# Fitting an antibody to a charged patch on Rbm12b1

A surface crowded with arginine and lysine poses a chemical problem: these long, charged side chains are comfortable in water, and a binder must compensate for any water it strips away. This site on mouse RNA-binding protein 12B-A (Rbm12b1) mixes them with acidic, polar and hydrophobic residues, mostly on loops.

Target sequence: FYVHLKNLSLNTNKRDLRNLFRDTDLTNDQIKFVYKDERRTRYAFVMFKNQKDYNTALGLHKTVLQYRPVLIDPVSR

Starting antibody Fv: VH: QVQLVQSGAEVKKPGASVKVSCKGSGYTFTDYYMHWVRQAPGQRLEWIGEINPYSGDTNYNQKFKGRVTLTVDISASTAYMELSSLRSEDTAVYYCARDEGYYDAFDIWGQGTLVTVSS VL: DVVMTQSPLSLPVTPGEPASISCRSSQSLVYSEGYTYLSWYLQKPGQSPQLLIYEVSNRDSGVPDRFSGSGSGTDFTLKISRVEAEDVGVYYCMQGTYWPYTFGQGTKVEIK

Co-folded model of the target and the binder:
């Protein structure tokens, strides 16, 4: 169960994302920031282990984190 | 509102250096990459490089590597571009531009700084 | 470097008529995660460039819906459904997929 995070602050770290998703069972190895070459982007992927946590995460779409609404989309594969 | 305000026009001799400033306001300065782009008279836009104001990390167009230095002063919300060993072909308008950050597009541009290199 | 080639380089238009600008890249602009970092800018006479379109087809905030972008891979198009007098200037495509970021030559749009 994967979500695509968009519009992240360049200052966002894995702890910030665990706090955003604090109602889920999330660990650092489930979070992957996207890099273009070696440059940080505003994207990340997060894997959730179950449907409940995945649905919880999708429900946080547009929650403000570090002055930016975080866009949370299902991964279309 | 969100603005980028650049320092004024410069006239330099060949071999000199120039340092152009770009002050950001109305947004969190460290949250966006800052780019520098120039435009010589009648020419296309040319990317010089970028800086992550949070980390200080830079990426330069190879054409300018060794002559350009990008820096920031976070406390002043100001980015700087310094270009050394100036030549007449460096005569251009120099822009700073904020990276929108989502799709690597430049959503806010400074007003431009004319740098003229002549003997 | 990725070469960006625009056509036409000069585009005289009658107000109210459509306009179309082509941009071709020397290699695919699709990055490893499927993102296409292609944007369009308008530089009006005496002004800084302004963003019109990002990631191929998305209008920036405040850009009129008469502007639309399309394309994929190496071939991209900016369309203006009905040109207005305020649309005059030089249009540039830019790729941000690979360093160095590169711009097209520009297309000068003017009223005839």
């Amino acid at each position: 169960f994967y979500v695509h995070l968009k519009n992240l602050s360049l200052n966002t770290n894995k702890r910030d994302l665990r706090n955003l998703f604090r109602d889920t069972d999330l660990t650092n190895d489930q979070i992957k920031f996207v890099y273009k070459d070696e440059r940080r982007t505003r994207y990340a992927f997060v894997m959730f282990k179950n449907q409940k946590d995945y649905n919880t995460a999708l429900g946080l779409h547009k929650t403000v984190l570090q002055y930016r609404p975080v866009l949370i989309d299902p991964v279309s594969r | 509102q969100v603005q980028l305000v650049q320092s004024g026009a410069e006239v330099k001799k060949p071999g000199a250096s120039v340092k152009v400033s770009c002050k950001g306001s109305g947004y969190t300065f460290t949250d966006y990459y800052m780019h520098w782009v120039r435009q010589a008279p009648g020419q296309r836009l040319e990317w010089i490089g970028e800086i992550n104001p949070y980390s200080g990390d830079t990426n330069y167009n190879q054409k300018f590597k060794g002559r350009v230095t990008l820096t920031v002063d976070i406390s002043a919300s100001t980015a700087y571009m310094e270009l050394s060993s100036l030549r007449s072909e460096d005569t251009a308008v120099y822009y700073c531009a904020r990276d929108e950050g989502y799709y690597d597009a430049f959503d806010i541009w400074g007003q431009g700084t004319l740098v003229t290199v002549s003997s | 470097d990725v070469v960006m080639t625009q056509s036409p380089l000069s585009l005289p238009v009658t107000p109210g008529e459509p306009a179309s600008i082509s941009c071709r890249s020397s290699q695919s602009l699709v990055y490893s995660e499927g993102y296409t970092y292609l944007s369009w800018y308008l530089q009006k006479p005496g002004q800084s460039p302004q963003l019109l379109i990002y990631e191929v087809s998305n209008r920036d905030s405040g850009v009129p819906d008469r502007f639309s972008g399309s394309g994929s891979g190496t071939d991209f198009t900016l369309k203006i459904s009905r040109v207005e007098a305020e649309d005059v200037g030089v249009y540039y495509c830019m790729q941000g997929t690979y360093w160095p970021y590169t711009f097209g030559q520009g297309t000068k749009v003017e009223i005839k």

All structures and binding outcomes here are computational estimates, with no measurement behind them. Numbering is sequential along each chain, and binder residues are marked VH or VL. Each trial mutates the working design, the best so far, and is compared with it. The starting antibody has no reliably predicted position on the target.

## CDR-L2 and the VH loops

Trial 1 makes VL E55K in CDR-L2 and ranks as poorly as the start. Reversing this charge leaves the antibody without a dependable pose, so there are no contacts to interpret.

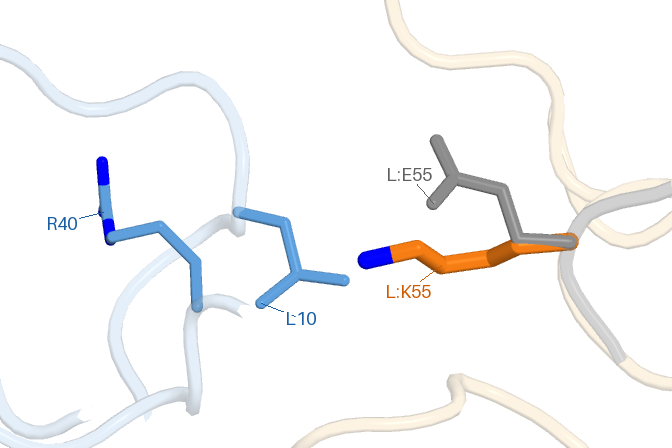
VL E55K near target Leu10 and Arg40, with the old binder overlaid on the new pose, the old side chain gray, the new one orange and target residues blue. In every panel, a dashed line is a polar contact in that particular model; only those that persist from model to model count as bonds in the text.

Trial 2 pairs VL E55K with VH Y102W in CDR-H3, and the ranking stays equally low. Adding a larger aromatic ring does not settle the antibody onto the target.

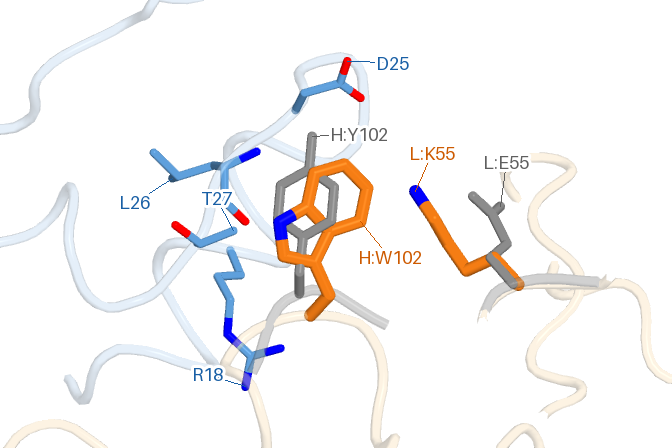
VH Y102W and VL E55K, with the old binder overlaid on the new pose, near target Arg18, Asp25, Leu26 and Thr27.

Trial 3 combines VH T28M and D31T in CDR-H1 with VH D104N in CDR-H3, for no predicted gain. With two carboxylates removed and a methionine added, placement remains uncertain, and the start is still the working design.

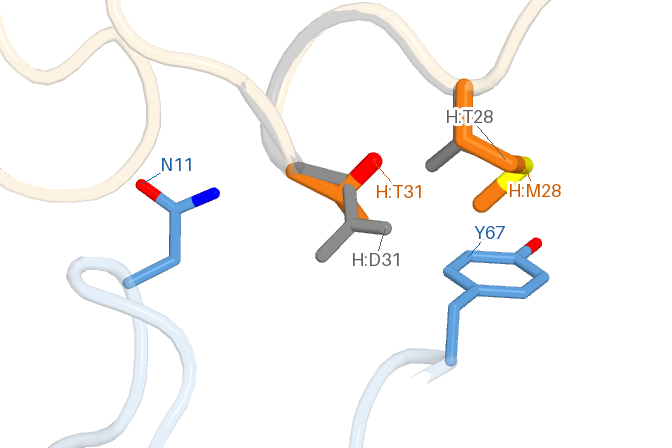
VH D31T and T28M near target Asn11 and Tyr67, with the old binder overlaid on the new pose.

Trial 4 brings together VH N59K, VL E55K and VL Y98H, and is predicted to bind better. A pose emerges in which VL Lys55 hydrogen-bonds to target Tyr43. VH Lys59 in CDR-H2 only grazes target Asp37, and VL His98 in CDR-L3 has no consistent partner. Since VL E55K was insufficient alone, at least one companion appears to matter. All three mutations are carried forward.

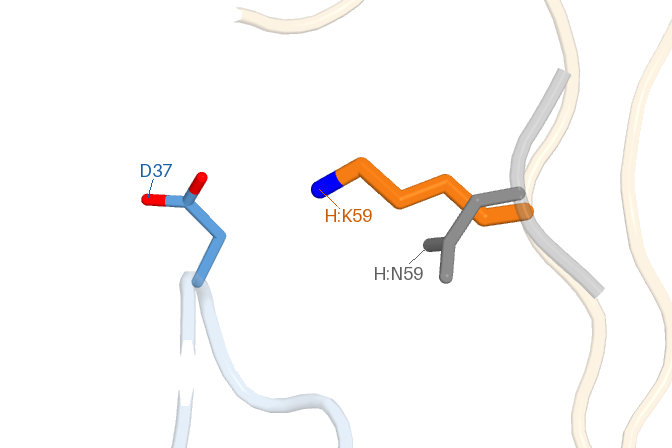
VH N59K beside target Asp37.

## The rim of the interface

Trial 5 introduces VL E33S and Y35E in CDR-L1 and ranks about the same. VL Tyr35 rests against target Tyr43, a contact that glutamate gives up, while neither residue at VL 33 engages the target. The ring contact seems dispensable in this combination, and the working design stands.

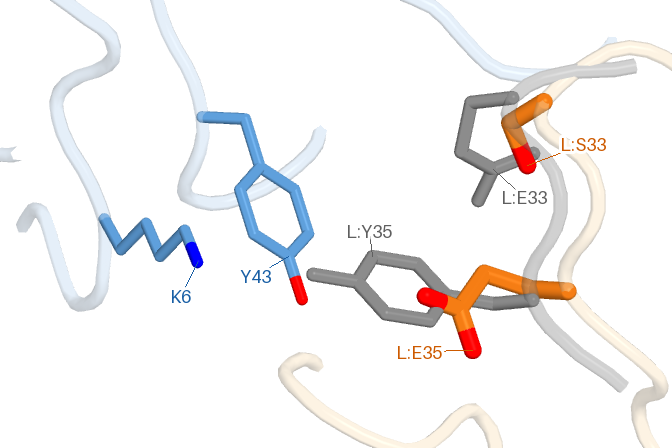
VL Y35E and E33S with target Lys6 and Tyr43.

Trial 6, VH D57R in CDR-H2, leaves predicted binding essentially unchanged. Neither side chain holds a contact with the target, which may be why reversing the charge matters so little. VH Asp57 stays.

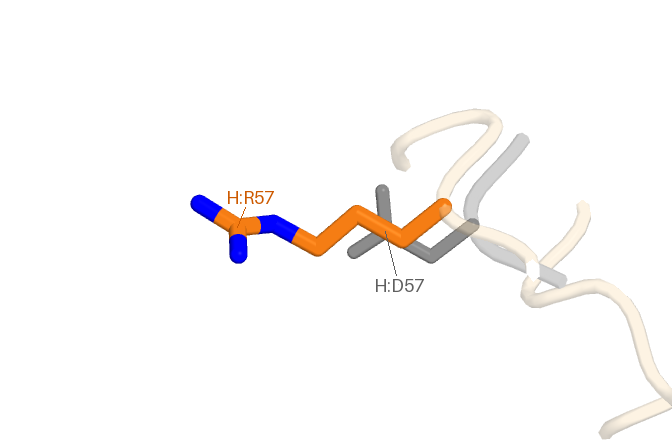
VH D57R, with no target residue close enough to draw.

Trial 7 makes VH T28I and ranks level with the working design. Isoleucine lies against target Tyr67, where threonine has no lasting contact. A new hydrophobic contact is thus no guarantee of a gain, and the mutation is dropped.

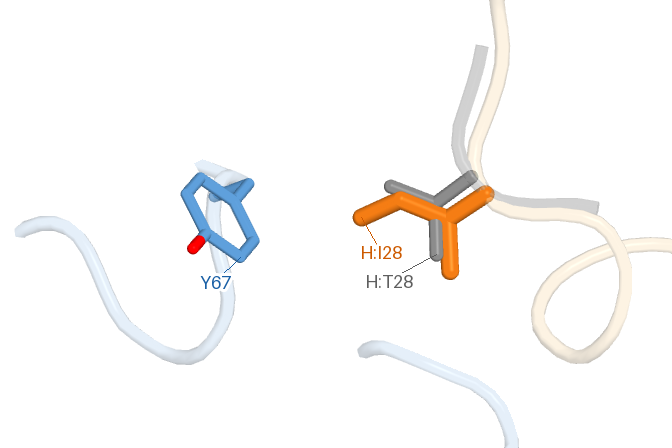
VH T28I beside target Tyr67.

## CDR-H3, CDR-L1 and CDR-H1

Trial 8 combines VH D104Y with VL E33D and G34D, and ranks slightly higher. VH Asp104 forms salt bridges with target Lys36 and Arg39, whereas tyrosine lies against those same residues. Elsewhere, VH His35 gains a hydrogen bond to target Arg39. VL positions 33 and 34 make no steady contact before or after. All three mutations enter the working design, though this trial cannot divide the credit.

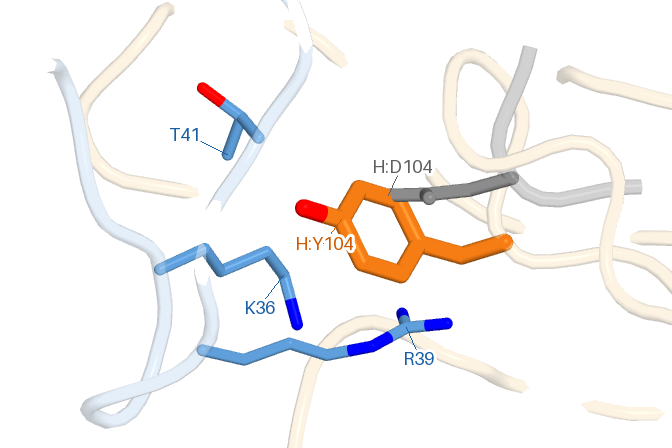
VH D104Y among target Lys36, Arg39 and Thr41.

Trial 9 makes VH Y104W along with the reversions VL D33E and D34G, and is predicted to bind far worse. The pose that held the tyrosine against target Lys36 and Arg39 gives way to an uncertain one. Tryptophan's bulk could be responsible, but so could the reversions.

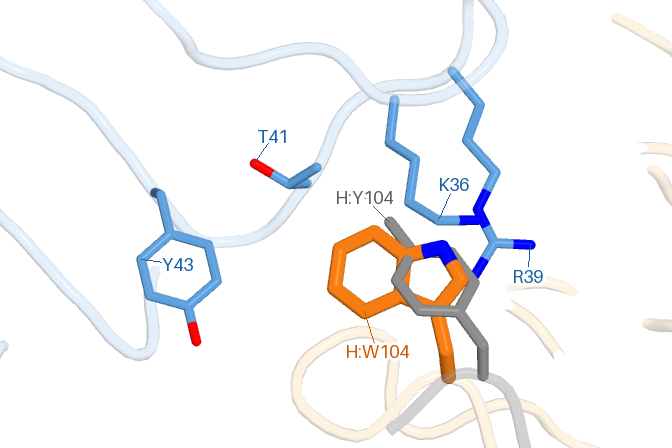
VH Y104W with target Lys36, Arg39, Thr41 and Tyr43.

Trial 10 tests VH Y104E with VL D33E and D34G, and ranks lower. Glutamate could in principle pair with target Lys36 and Arg39, yet no reliable pose results. Aspartate supported a pose with these same VL residues in trial 4, suggesting that side-chain length matters as well as charge.

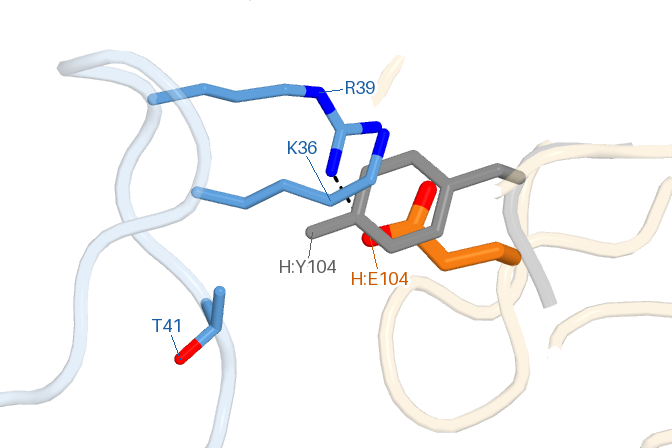
VH Y104E with target Lys36, Arg39 and Thr41.

With VH T30N in CDR-H1, trial 11 ranks about the same. Threonine's hydrogen bond to target Asn11 fades to a glancing contact, and VH His35 loses its bond to target Arg39. Meanwhile VH Tyr102 gains a hydrogen bond to target Asn7, and VL Trp99 bonds to and leans on target Asp37. These shifts may cancel out, and threonine is retained.

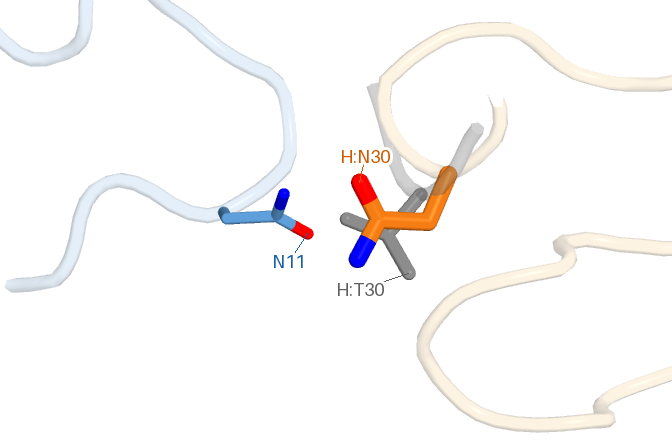
VH T30N beside target Asn11.

Trial 12 joins VH Y104L to VL D33E and D34G, and predicted binding worsens. Leucine offers hydrophobic surface in place of the ring at target Lys36 and Arg39, but the antibody can no longer be placed with confidence. The reversions again obscure the cause.

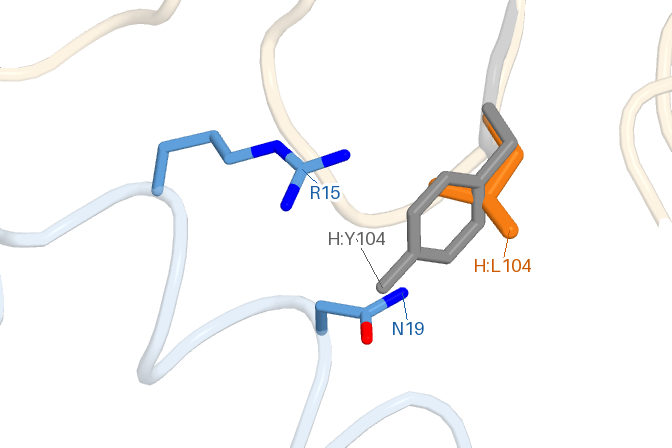
VH Y104L near target Arg15 and Asn19, with the old binder overlaid on the new pose.

Trial 13 makes only VL D33E and D34G, and ranks far lower. The pose is lost even with VH Tyr104 present, so one or both VL aspartates matter in this design. Direct contacts do not explain it, though longer-range attraction to the basic target or a change in loop shape might. The gain in trial 8 therefore seems to depend on the VL pair, and that trial's design remains the working design.

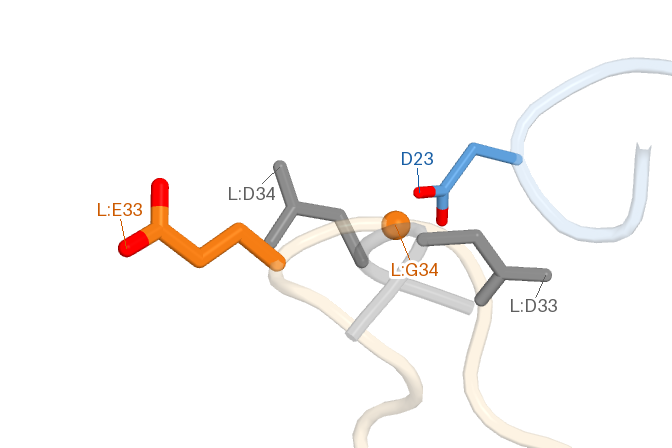
VL D34G and D33E near target Asp23, with the old binder overlaid on the new pose.

## Around target Arg39 and Arg42

Trial 14 combines VH D57W, VH Y104D and VL W99Y, and is predicted to bind better. VH Trp57 reaches target Glu38 and Arg39, which aspartate did not, and its broad ring suits their long side chains. VH Asp104 trades tyrosine's packing for renewed salt bridges with target Lys36 and Arg39. VL Tyr99 brushes target Asp37, as tryptophan did, and also Arg39. That arginine loses its hydrogen bond with VH His35 and its packing with VH Glu50. All three mutations are kept, their separate effects unresolved.

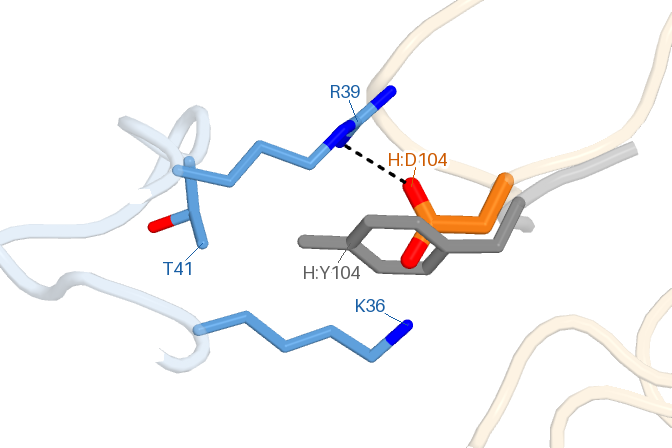
VH Y104D among target Lys36, Arg39 and Thr41.

Trial 15, VH W57Y with VL S39N in CDR-L1, probably ranks lower. The smaller ring keeps its contact with target Glu38 but not Arg39, while VL 39 has no regular partner either way. Also lost are the salt bridge from VH Glu100 to target Arg68 and the packing of VH Tyr102 against target Arg42. Neither mutation is adopted.

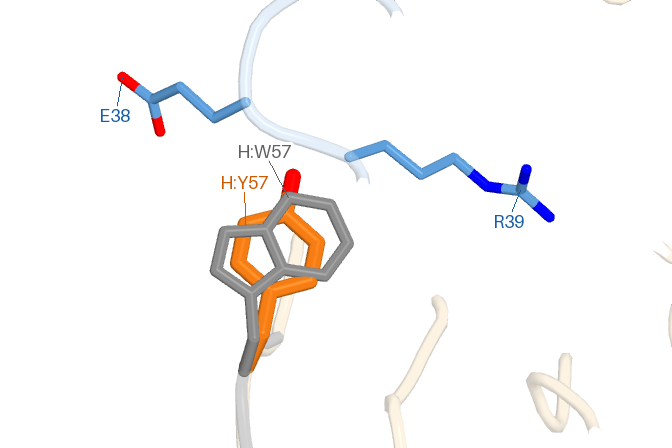
VH W57Y beside target Glu38 and Arg39.

Trial 16 makes the single mutation VH G101A in CDR-H3 and ranks higher. Glycine only skims target Arg39 and Arg42, whereas alanine nestles against target Leu10 and Arg42. The added methyl group plausibly fills a small gap, and it may also restrain a flexible backbone. VH Ala101 joins the working design.

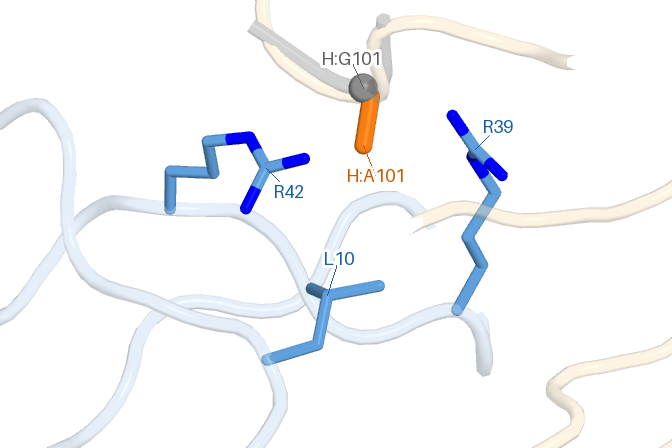
VH G101A with target Leu10, Arg39 and Arg42.

Trial 17 pairs VH W57Y with VH A101G and is predicted to bind worse. This time tyrosine keeps both of tryptophan's partners, target Glu38 and Arg39, but glycine gives up the close fit with target Leu10 and Arg42. Other losses are the VH Glu100 salt bridge to target Arg42, the VH Tyr102 contact with target Asn7, and the VL Tyr31 hydrogen bond to the backbone of target Asp37. Removing the methyl group could account for the decline, so tyrosine's share is unclear. Both mutations are set aside.

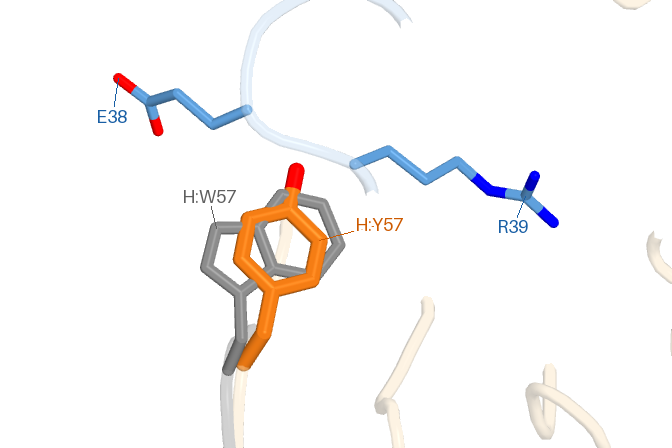
VH W57Y with target Glu38 and Arg39.

Trial 18 tries VL H98R, with no appreciable change in rank. Neither histidine nor arginine holds on to the target. VH Glu100 loses a backbone hydrogen bond to target Arg42, and VH Tyr102 parts from target Asn7, apparently at little cost. VL His98 stays.

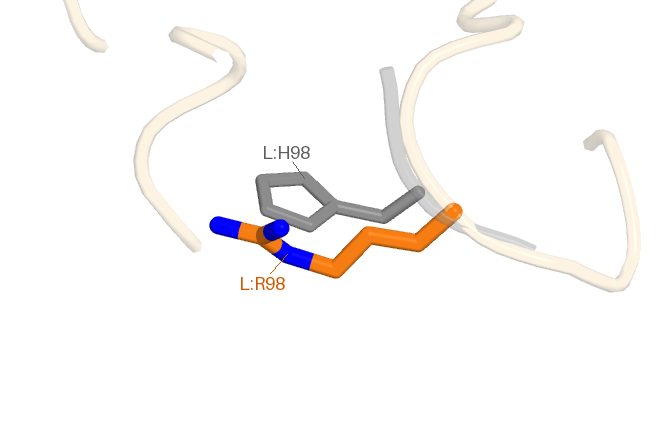
VL H98R, with no target residue near enough to draw.

Trial 19 introduces VH H35D in CDR-H1, and predicted binding improves. Histidine makes marginal contact with target Arg39, and aspartate has no stable target contact. VH Glu50 now presses against that arginine, while VH Glu100 loses its backbone hydrogen bond to target Arg42. The benefit is presumably indirect: a smaller, negative side chain may give target Arg39 more room and more favorable surroundings. The mutation is kept.

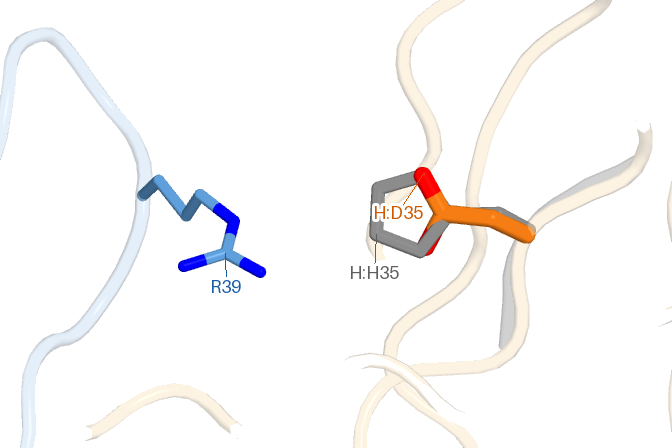
VH H35D near target Arg39.

## The interface as a whole

The design from trial 19 is the best overall and ranks far above the start, with moderate confidence in its predicted interface. It carries VH H35D, D57W, N59K and G101A, together with VL E33D, G34D, E55K, Y98H and W99Y.

Final sequences: VH: QVQLVQSGAEVKKPGASVKVSCKGSGYTFTDYYMDWVRQAPGQRLEWIGEINPYSGWTKYNQKFKGRVTLTVDISASTAYMELSSLRSEDTAVYYCARDEAYYDAFDIWGQGTLVTVSS VL: DVVMTQSPLSLPVTPGEPASISCRSSQSLVYSDDYTYLSWYLQKPGQSPQLLIYKVSNRDSGVPDRFSGSGSGTDFTLKISRVEAEDVGVYYCMQGTHYPYTFGQGTKVEIK

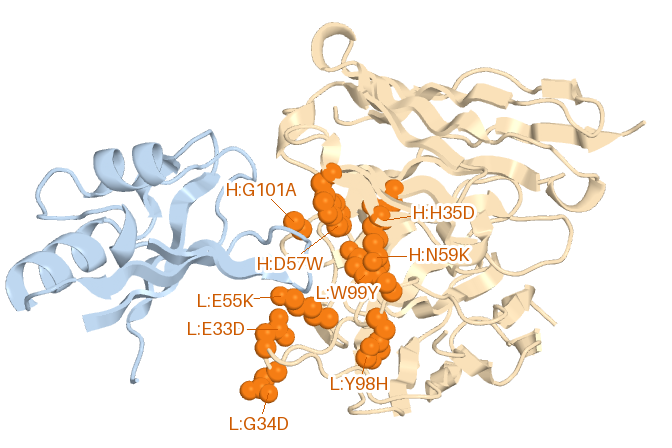
The whole final complex, with the target pale blue, the binder pale orange and side chains that differ from the start as orange spheres.

The predictions favor a binder that meets the target's basic residues with well-placed carboxylates. VH Glu50, Asp99 and Asp104 form salt bridges with target Arg39, and VH Asp104 also pairs with target Lys36. VH Asp31 and Glu100 each engage target Arg42 and Arg68.

Around those charges, the modelled interface relies on aromatic rings and one small methyl group. VH Trp57 covers target Glu38 and Arg39, VH Tyr33 meets target Leu10 and Arg39, and VH Tyr102 spans target Lys6, Asn7, Arg42 and Tyr43. VL Tyr31 and Tyr37 lie against target Lys36, while VH Ala101 fits against target Leu10 and Arg42. Polar side chains add hydrogen bonds, including VH Thr30 to target Asn11 and VL Lys55 to target Tyr43.

The predictions also favor aspartate at VH 35 and at one or both of VL 33 and 34, despite the lack of direct contacts. They argue against glycine at VH 101 and against undoing the VL aspartate pair. More tentatively, since those trials changed several residues at once, they discourage shrinking the ring at VH 57 or replacing the short carboxylate at VH 104 with a longer or bulkier side chain.